This site on TesB-like acyl-CoA thioesterase 1, from Polyangia, consists mostly of loops rich in phenylalanine and proline. It presents a binder with an uneven nonpolar surface, interrupted by polar backbone groups and a few charged side chains.

Target sequence: MSMHDLELATRPQRRGTDTFDLDIPDGWQQGRGAYGGLPIASLVRAIEQFSDTPDRTLRSFSAELPGPTLVGPAEVRVETIRAGSGQSTLSARLVQGGETRAFAVAVLARPRAPAAATFCELEPPVLRPYRDIPALPGGPFFPVFAQHFEYRTDGPFPFTAGKEARIEGWIKPRHVGSLSCGAHLAAVADAWWPATYSRASAPFLVGTVAYTLQIVGAAEPLDPDAPFAYRARVWVQSEGWFVEQRELWSEDGHLLALNQQTFAIIK

Starting 70-residue minibinder: MLEEELEKLIKKVKSKSKIFIYIEPLTDELFNYVIMIQRKDGEWVKIDVIATEETPTEKLIKALKEFLEQ

Structure prediction before any mutation:
């Protein structure tokens, strides 16, 4: 089993002016391919390296995931869509075996309008302190990628016939290394099971089709040892599709990121 | 209805223990539907239910009934 930290697992190697090589590691799979957060964080990093604008941090990221990213070599091509004063929009495409596995668009930006009001009207989830909740078992009891994360939750748990499609708890990547806040949060936002599972009793599989991330409370690299509170909700599931809204919070209750994913239920 | 029976069994185990289920694809055609249940001593029990692509509701019911009879 590879002992890659997130930094190593998501590291692009620049090959040309606008191209990067990835080596997708074994040990990060969810089913046949890597969990989505791995190629997504790799794309964020390729975009950040290509832009080379350390005063512009990730603000918005969206991706379509038309196919699984498999273990082995892959290529990323990055393009500038627009580079303005204080804001850049870039796209990235992940190709493997001649097929597009992910396509993303990102906004990197400096703070705007520093005199404007600041507020957050969303309250963090009400959880027991991180240290008071025992970790769920790791290793062979979870999907392969999940061994890289620690989960602490009082529930709701997957496929337990609950009344609501919601989940909450603490998540901590076990080994982060040195990452930008954008890559760090992008990887973590995909690292828990879908909230719709809490409402179901008969198990089924899903796949992420679309992924968006808005970073609202972070610009500097985060503590690699920090846990995050997460909360997620599905308000509607219809025709084998659902949309999940996800939140990531710092341990002390500061909102860091909002994420939304479209899932398809797979037979 | 099998689905209603599965739901009742899950709720019965859930009233006594922490429980969750996840799916581990083994091949394109075979899946391991894993039931995890926490015993009173804090130890987690793993119950493997191997089936094809369809949800193995009857097999899950059987596994849960056997657990409850122990």
């Amino acid at each position: 089993m590879s002992m890659h930290d997130l930094e190593l697992a998501t590291r692009p190697q620049r090959r040309g002016t606008d191209t990067f090589d990835l080596d997708i590691p074994d040990g990060w799979q969810q089913g046949r391919g890597a969990y989505g957060g791995l190629p997504i964080a790799s794309l964020v990093r390729a975009i950040e390296q290509f832009s080379d604008t350390p005063d512009r941090t990730l603000r918005s990221f969206s991706a379509e995931l038309p196919g699984p990213t498999l273990v082995g070599p892959a290529e990323v091509r990055v393009e500038t869509i627009r580079a303005g004063s204080g804001q850049s929009t870039l796209s990235a495409r992940l190709v493997q075996g001649g097929e597009t596995r992910a396509f993303a668009v990102a906004v990197l930006a400096r703070p705007r309008a520093p005199a404007a009001a600041t507020f957050c009207e969303l309250e963090p989830p009400v959880l027991r302190p991180y240290r008071d909740i025992p970790a769920l078992p790791g290793g062979p009891f979870f999907p392969v990628f999940a061994q890289h994360f620690e989960y602490r939750t009082d529930g709701p748990f997957p496929f337990t016939a609950g009344k609501e499609a919601r989940i909450e708890g603490w998540i901590k990547p076990r080994h982060v290394g040195s990452l930008s806040c954008g890559a760090h949060l992008a990887a973590v936002a995909d690292a828990w099971w879908p909230a719709t599972y809490s409402r179901a009793s008969a198990p089924f599989l899903v796949g992420t089709v679309a992924y968006t991330l808005q970073i609202v409370g972070a610009a500097e690299p985060l503590d690699p040892d920090a846990p995050f509170a997460y909360r997620a909700r599905v308000w509607v599931q219809s025709e084998g599709w659902f949309v999940e809204q996800r939140e990531l919070w710092s341990e002390d209750g500061h909102l860091l990121a909002l994420n939304q994913q479209t899932f398809a239920i797979i037979k | 209805m099998l689905e209603e029976e599965l739901e009742k069994l899950i709720k019965k185990v859930k009233s006594k223990s922490k429980i969750f289920i996840y799916i581990e694809p083994l091949t394109d055609e075979l899946f391991n539907y894993v039931i995890m249940i926490q015993r009173k001593d804090g130890e987690w029990v793993k119950i493997d239910v191997i089936a094809t692509e369809e949800t193995p509701t009857e097999k899950l019911i059987k596994a849960l009934k056997e657990f409850l009879e122990q």

All structures and binding outcomes described here are computed rather than measured. Initially, the binder's first helix lies against target T160, A161, S201 and A202, while its first strand meets target F141–P143, F157–F159 and P203–L205. Each trial modifies the best design so far, called the incumbent.

## Trial 1: K14→L, M36→S

The variant carrying K14→L and M36→S is predicted to outperform the starting design. In the binder's first helix, L14 still touches target T160 but loses lysine's hydrogen bond to its backbone. On the second strand, S36 keeps methionine's contact with target F141 and adds a hydrogen bond to its backbone. Other hydrogen bonds also rearrange, so neither change can be credited alone. Both are carried forward.

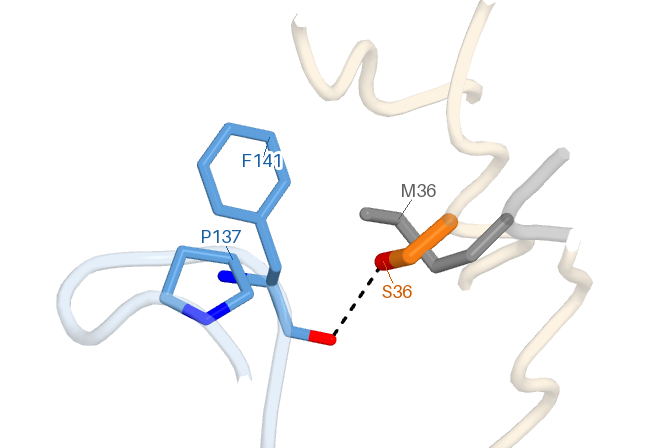
M36→S beside target P137 and F141, with the old side chain gray, the new one orange and target residues blue. Throughout, dashed lines are the polar contacts of just the one model drawn; the text goes by what most predictions agree on, which may be fewer bonds.

## Trial 2: K18→F, Y22→F

Two changes are made to the binder's first strand, K18→F and Y22→F, and predicted binding declines. Position 18 still meets target F157. Binder F22 stays against target F141–P143, but lacks the hydroxyl that bonded to the backbone of target P140 and F142. Binder K11 also loses its hydrogen bond to target A161. Either change could be responsible, and the incumbent stands.

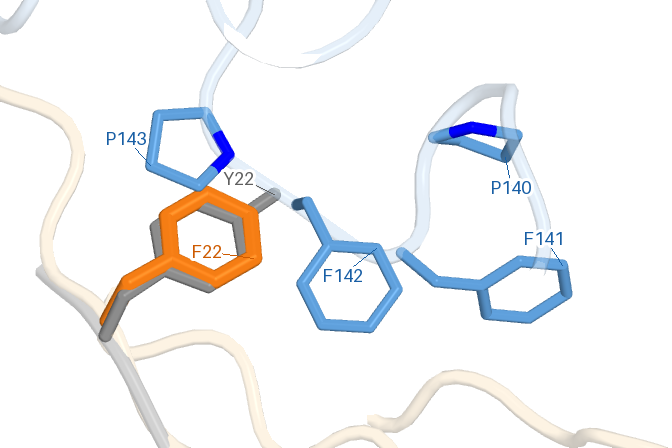
Y22→F beside target P140, F141, F142 and P143.

## Trial 3: I10→E, S36→D

With I10→E and S36→D, computed affinity falls far below the incumbent's. No reliable bound structure emerges. Binder I10 had rested against target T160 and S201, and binder S36 against target F141. The cost of burying a carboxylate at either position is a plausible cause.

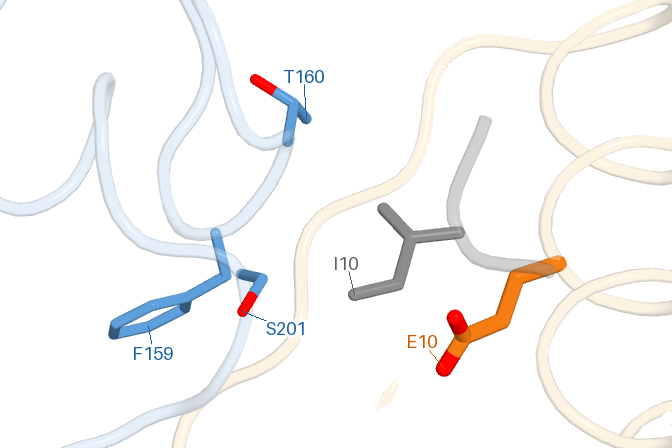
I10→E beside target F159, T160 and S201.

## Trial 4: K11→M, I23→E

Assessed with K11→M and I23→E, the binder is expected to underperform the incumbent badly, and it cannot be placed with confidence. Methionine cannot reproduce the side-chain hydrogen bond from binder K11 to the backbone of target A161. Glutamate probably suits the nonpolar target stretch P203–L205 much less than isoleucine does.

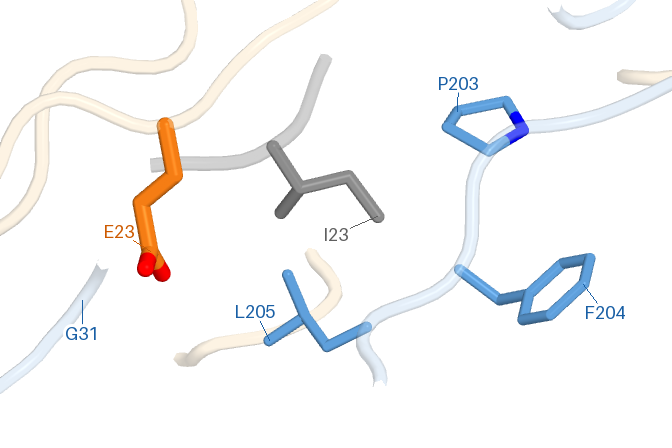
I23→E beside target G31, P203, F204 and L205.

## Trial 5: F20→L, D28→H

Modelled binding of the F20→L, D28→H variant falls far short of the incumbent's. Its bound arrangement is uncertain. Leucine may fail to fill the space that binder F20 occupies among target F142, P158 and W193, while the loop change removes the acid that formed a salt bridge with target R32.

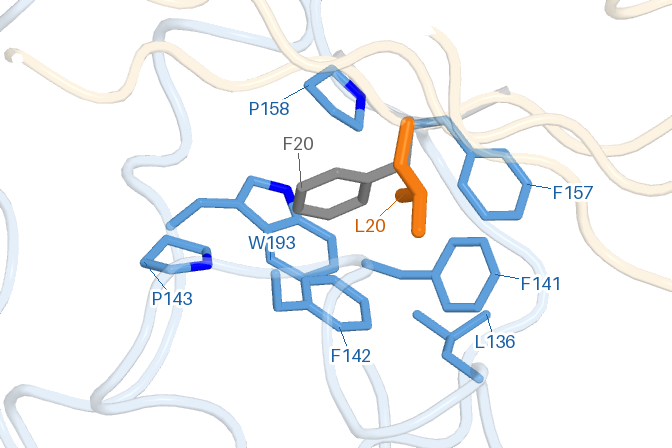
F20→L among target residues including F142, P158 and W193.

## Trial 6: E7→A, K11→R, Y22→F

The binder receives E7→A, K11→R and Y22→F, and predicted binding improves. Binder A7 contacts target T160 instead of A161, keeping S201, and the hydrogen bond from position 11 likewise moves to the T160 backbone. Binder I10 and L14 now meet target F159 and F157, respectively, which may bury nonpolar surface more effectively.

Binder F22 again keeps its ring contacts without the hydroxyl. That group appears dispensable here, although its removal is not shown to help. All three changes are retained.

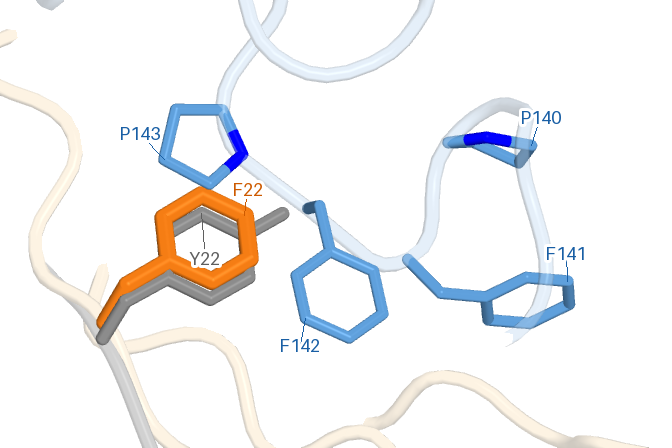
Y22→F alongside the target segment P140–P143.

## Trial 7: L14→I, L26→R

For L14→I with L26→R, computed affinity drops sharply from the incumbent's, leaving no dependable model of the complex. Isoleucine branches close to the backbone and may disturb the helix or its fit against target F157. Binder L26, in a loop, had no persistent target contact, so its role is unclear.

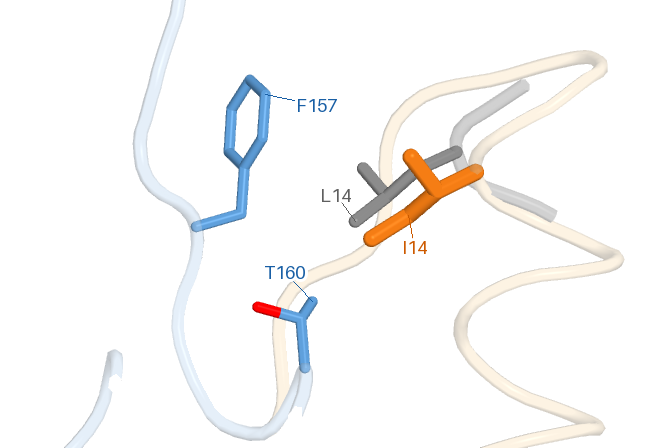
L14→I beside target F157 and T160.

## Trial 8: A7→K, I21→Q, S36→N

With A7→K, I21→Q and S36→N, the binder is predicted to perform far worse than the incumbent. Binder Q21 gains a hydrogen bond to the backbone of target F159 but loses target P203, while binder N36 preserves serine's interactions. Binder K7 meets target A161, and binder I10 and L14 return to target T160. This partial reversal of the helix contacts from trial 6 may contribute, as may placing an amide in nonpolar surroundings.

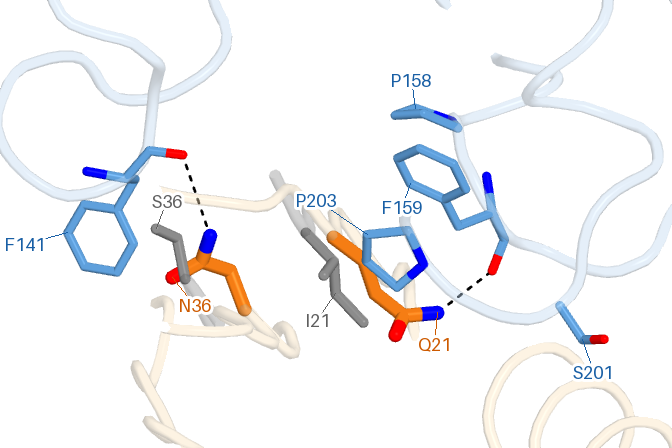
I21→Q and S36→N with target residues including F141, F159 and P203.

## Trial 9: D28→N, K46→R

The D28→N, K46→R variant surpasses the incumbent in predicted binding. Binder D28 has no steady partner by this stage, whereas N28 hydrogen-bonds to target R32. On the binder's third strand, R46 keeps lysine's contacts with target P140 and F141 and adds a hydrogen bond to the P140 backbone. Adding polar interactions without sacrificing packing probably accounts for the gain. Both changes enter the incumbent.

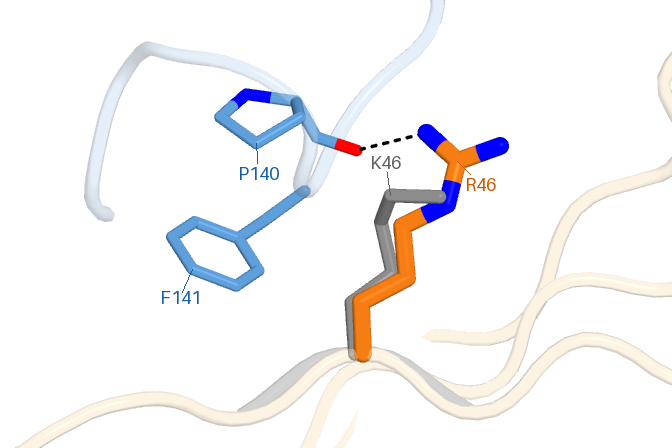
K46→R beside target P140 and F141.

## Trial 10: L14→N, I19→L, K65→E

The changes are L14→N, I19→L and K65→E, and the computed outcome is a large decline. Binder N14 only grazes target F157 and T160, suggesting that a small amide replaces leucine poorly against the F157 ring. Binder L19 makes marginal contact, and E65, in the second helix, makes none consistently. Binder T55 also loses its hold on target P203.

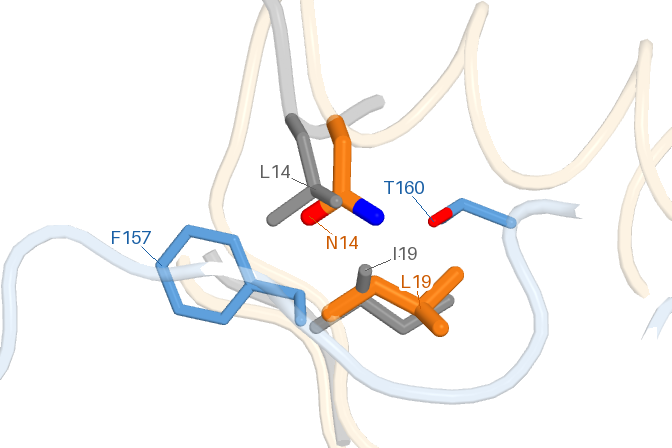
L14→N and I19→L near target F157 and T160.

## Trial 11: F20→I, I21→L

Expected affinity with F20→I and I21→L is below the incumbent's. Binder L21 retains target F159 and P203. Binder I20 keeps target F142 and picks up P137, but loses P158 and W193. Together with trial 5, this suggests that smaller aliphatic groups cannot match the ring's reach, although position 20 is not changed alone in either case.

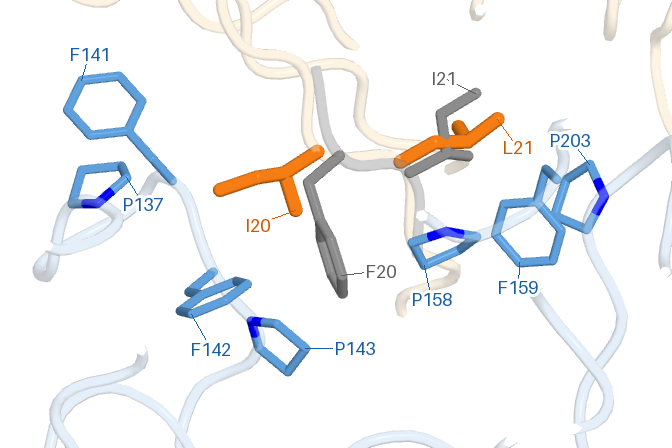
F20→I and I21→L with target residues including P137, F142, P158, F159 and P203.

## Trial 12: K18→F, I19→L

Assessed with K18→F and I19→L, the binder trails the incumbent widely in modelled binding. Binder F18 settles against target F157, which lysine had only brushed, and binder L19 lightly touches target P158. Elsewhere, binder E3, A7 and T55 lose packing against target A202, T160 and P203, respectively. The local gain may come at the expense of the wider fit.

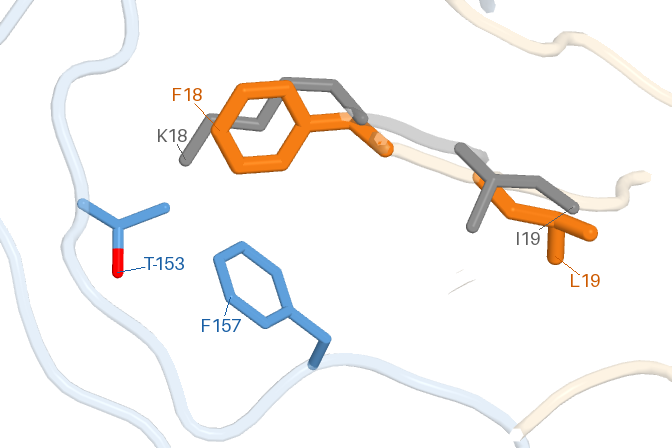
K18→F and I19→L near target T153 and F157.

## Trial 13: L14→N, K18→F, P56→A

The variant combining L14→N, K18→F and P56→A is predicted to bind far less well than the incumbent. Binder N14 hydrogen-bonds to the backbone of target P158 and F159, and binder F18 lies against target F157 and P158. Loop position 56 still lacks a steady partner. The binder shifts, however, and its E3, L6 and A7 lose contacts, which may outweigh the new interactions.

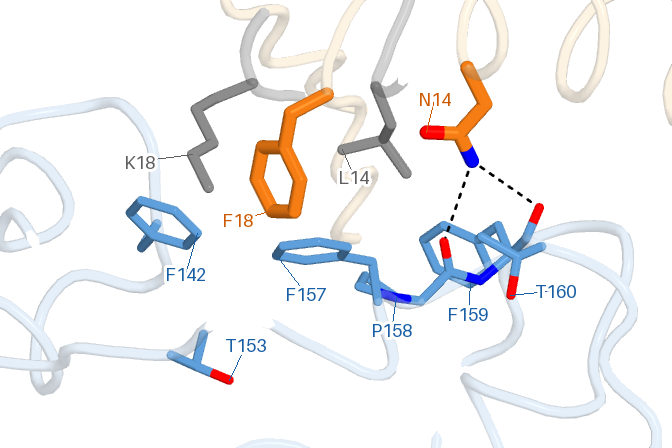
K18→F and L14→N with target residues including F157, P158 and F159.

## Trial 14: I23→M, W44→I

The binder receives I23→M and W44→I, and predicted binding is essentially unchanged. Binder M23 still covers target P203–L205, and I44, on the third strand, still meets target P137 and F141. Both positions seem to accept another hydrophobic side chain, at least in this combination. Neither change is carried forward.

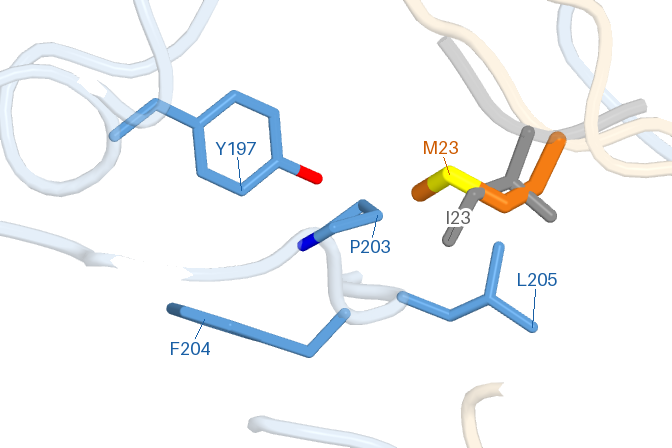
I23→M beside target Y197, P203, F204 and L205.

## Trial 15: I10→F, E53→W

With I10→F and E53→W, computed affinity declines steeply from the incumbent's, and no trustworthy placement results. A ring at binder position 10 may crowd target F159. Binder E53 bonded to target K267 through its own backbone, so that contact does not readily explain any effect of tryptophan.

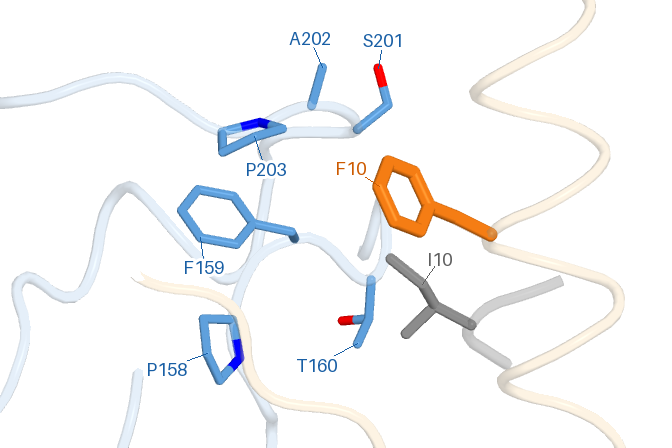
I10→F among target residues including F159, T160 and S201.

## The resulting design

The best design is that of trial 9, which is predicted to bind far better than the start. It carries E7→A, K11→R, K14→L, Y22→F, D28→N, M36→S and K46→R.

Final sequence: MLEEELAKLIRKVLSKSKIFIFIEPLTNELFNYVISIQRKDGEWVRIDVIATEETPTEKLIKALKEFLEQ

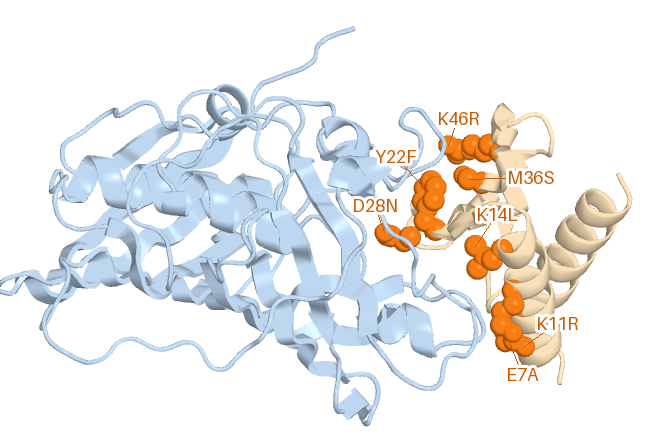
The final complex, with the target pale blue, the binder pale orange and side chains that differ from the start as orange spheres.

Because every trial combines changes, preferences at single positions are inferences. The predictions favor a hydrophobic first strand: aromatic rings at binder positions 20 and 22 around target F142, and nonpolar side chains at 21 and 23 against target F159 and P203–L205. In the first helix, they favor a small residue at 7, with isoleucine at 10 and leucine at 14 facing target F159 and F157.

Around this core, the favored design uses hydrogen bonds, from binder R11, S36 and R46 to the backbone of target T160, F141 and P140, and from binder N28 to target R32. The predictions disfavor designs with acids at binder positions 10, 23 or 36, amides at 14 or 21, isoleucine at 14, smaller aliphatic residues at 20, or phenylalanine at 10 or 18.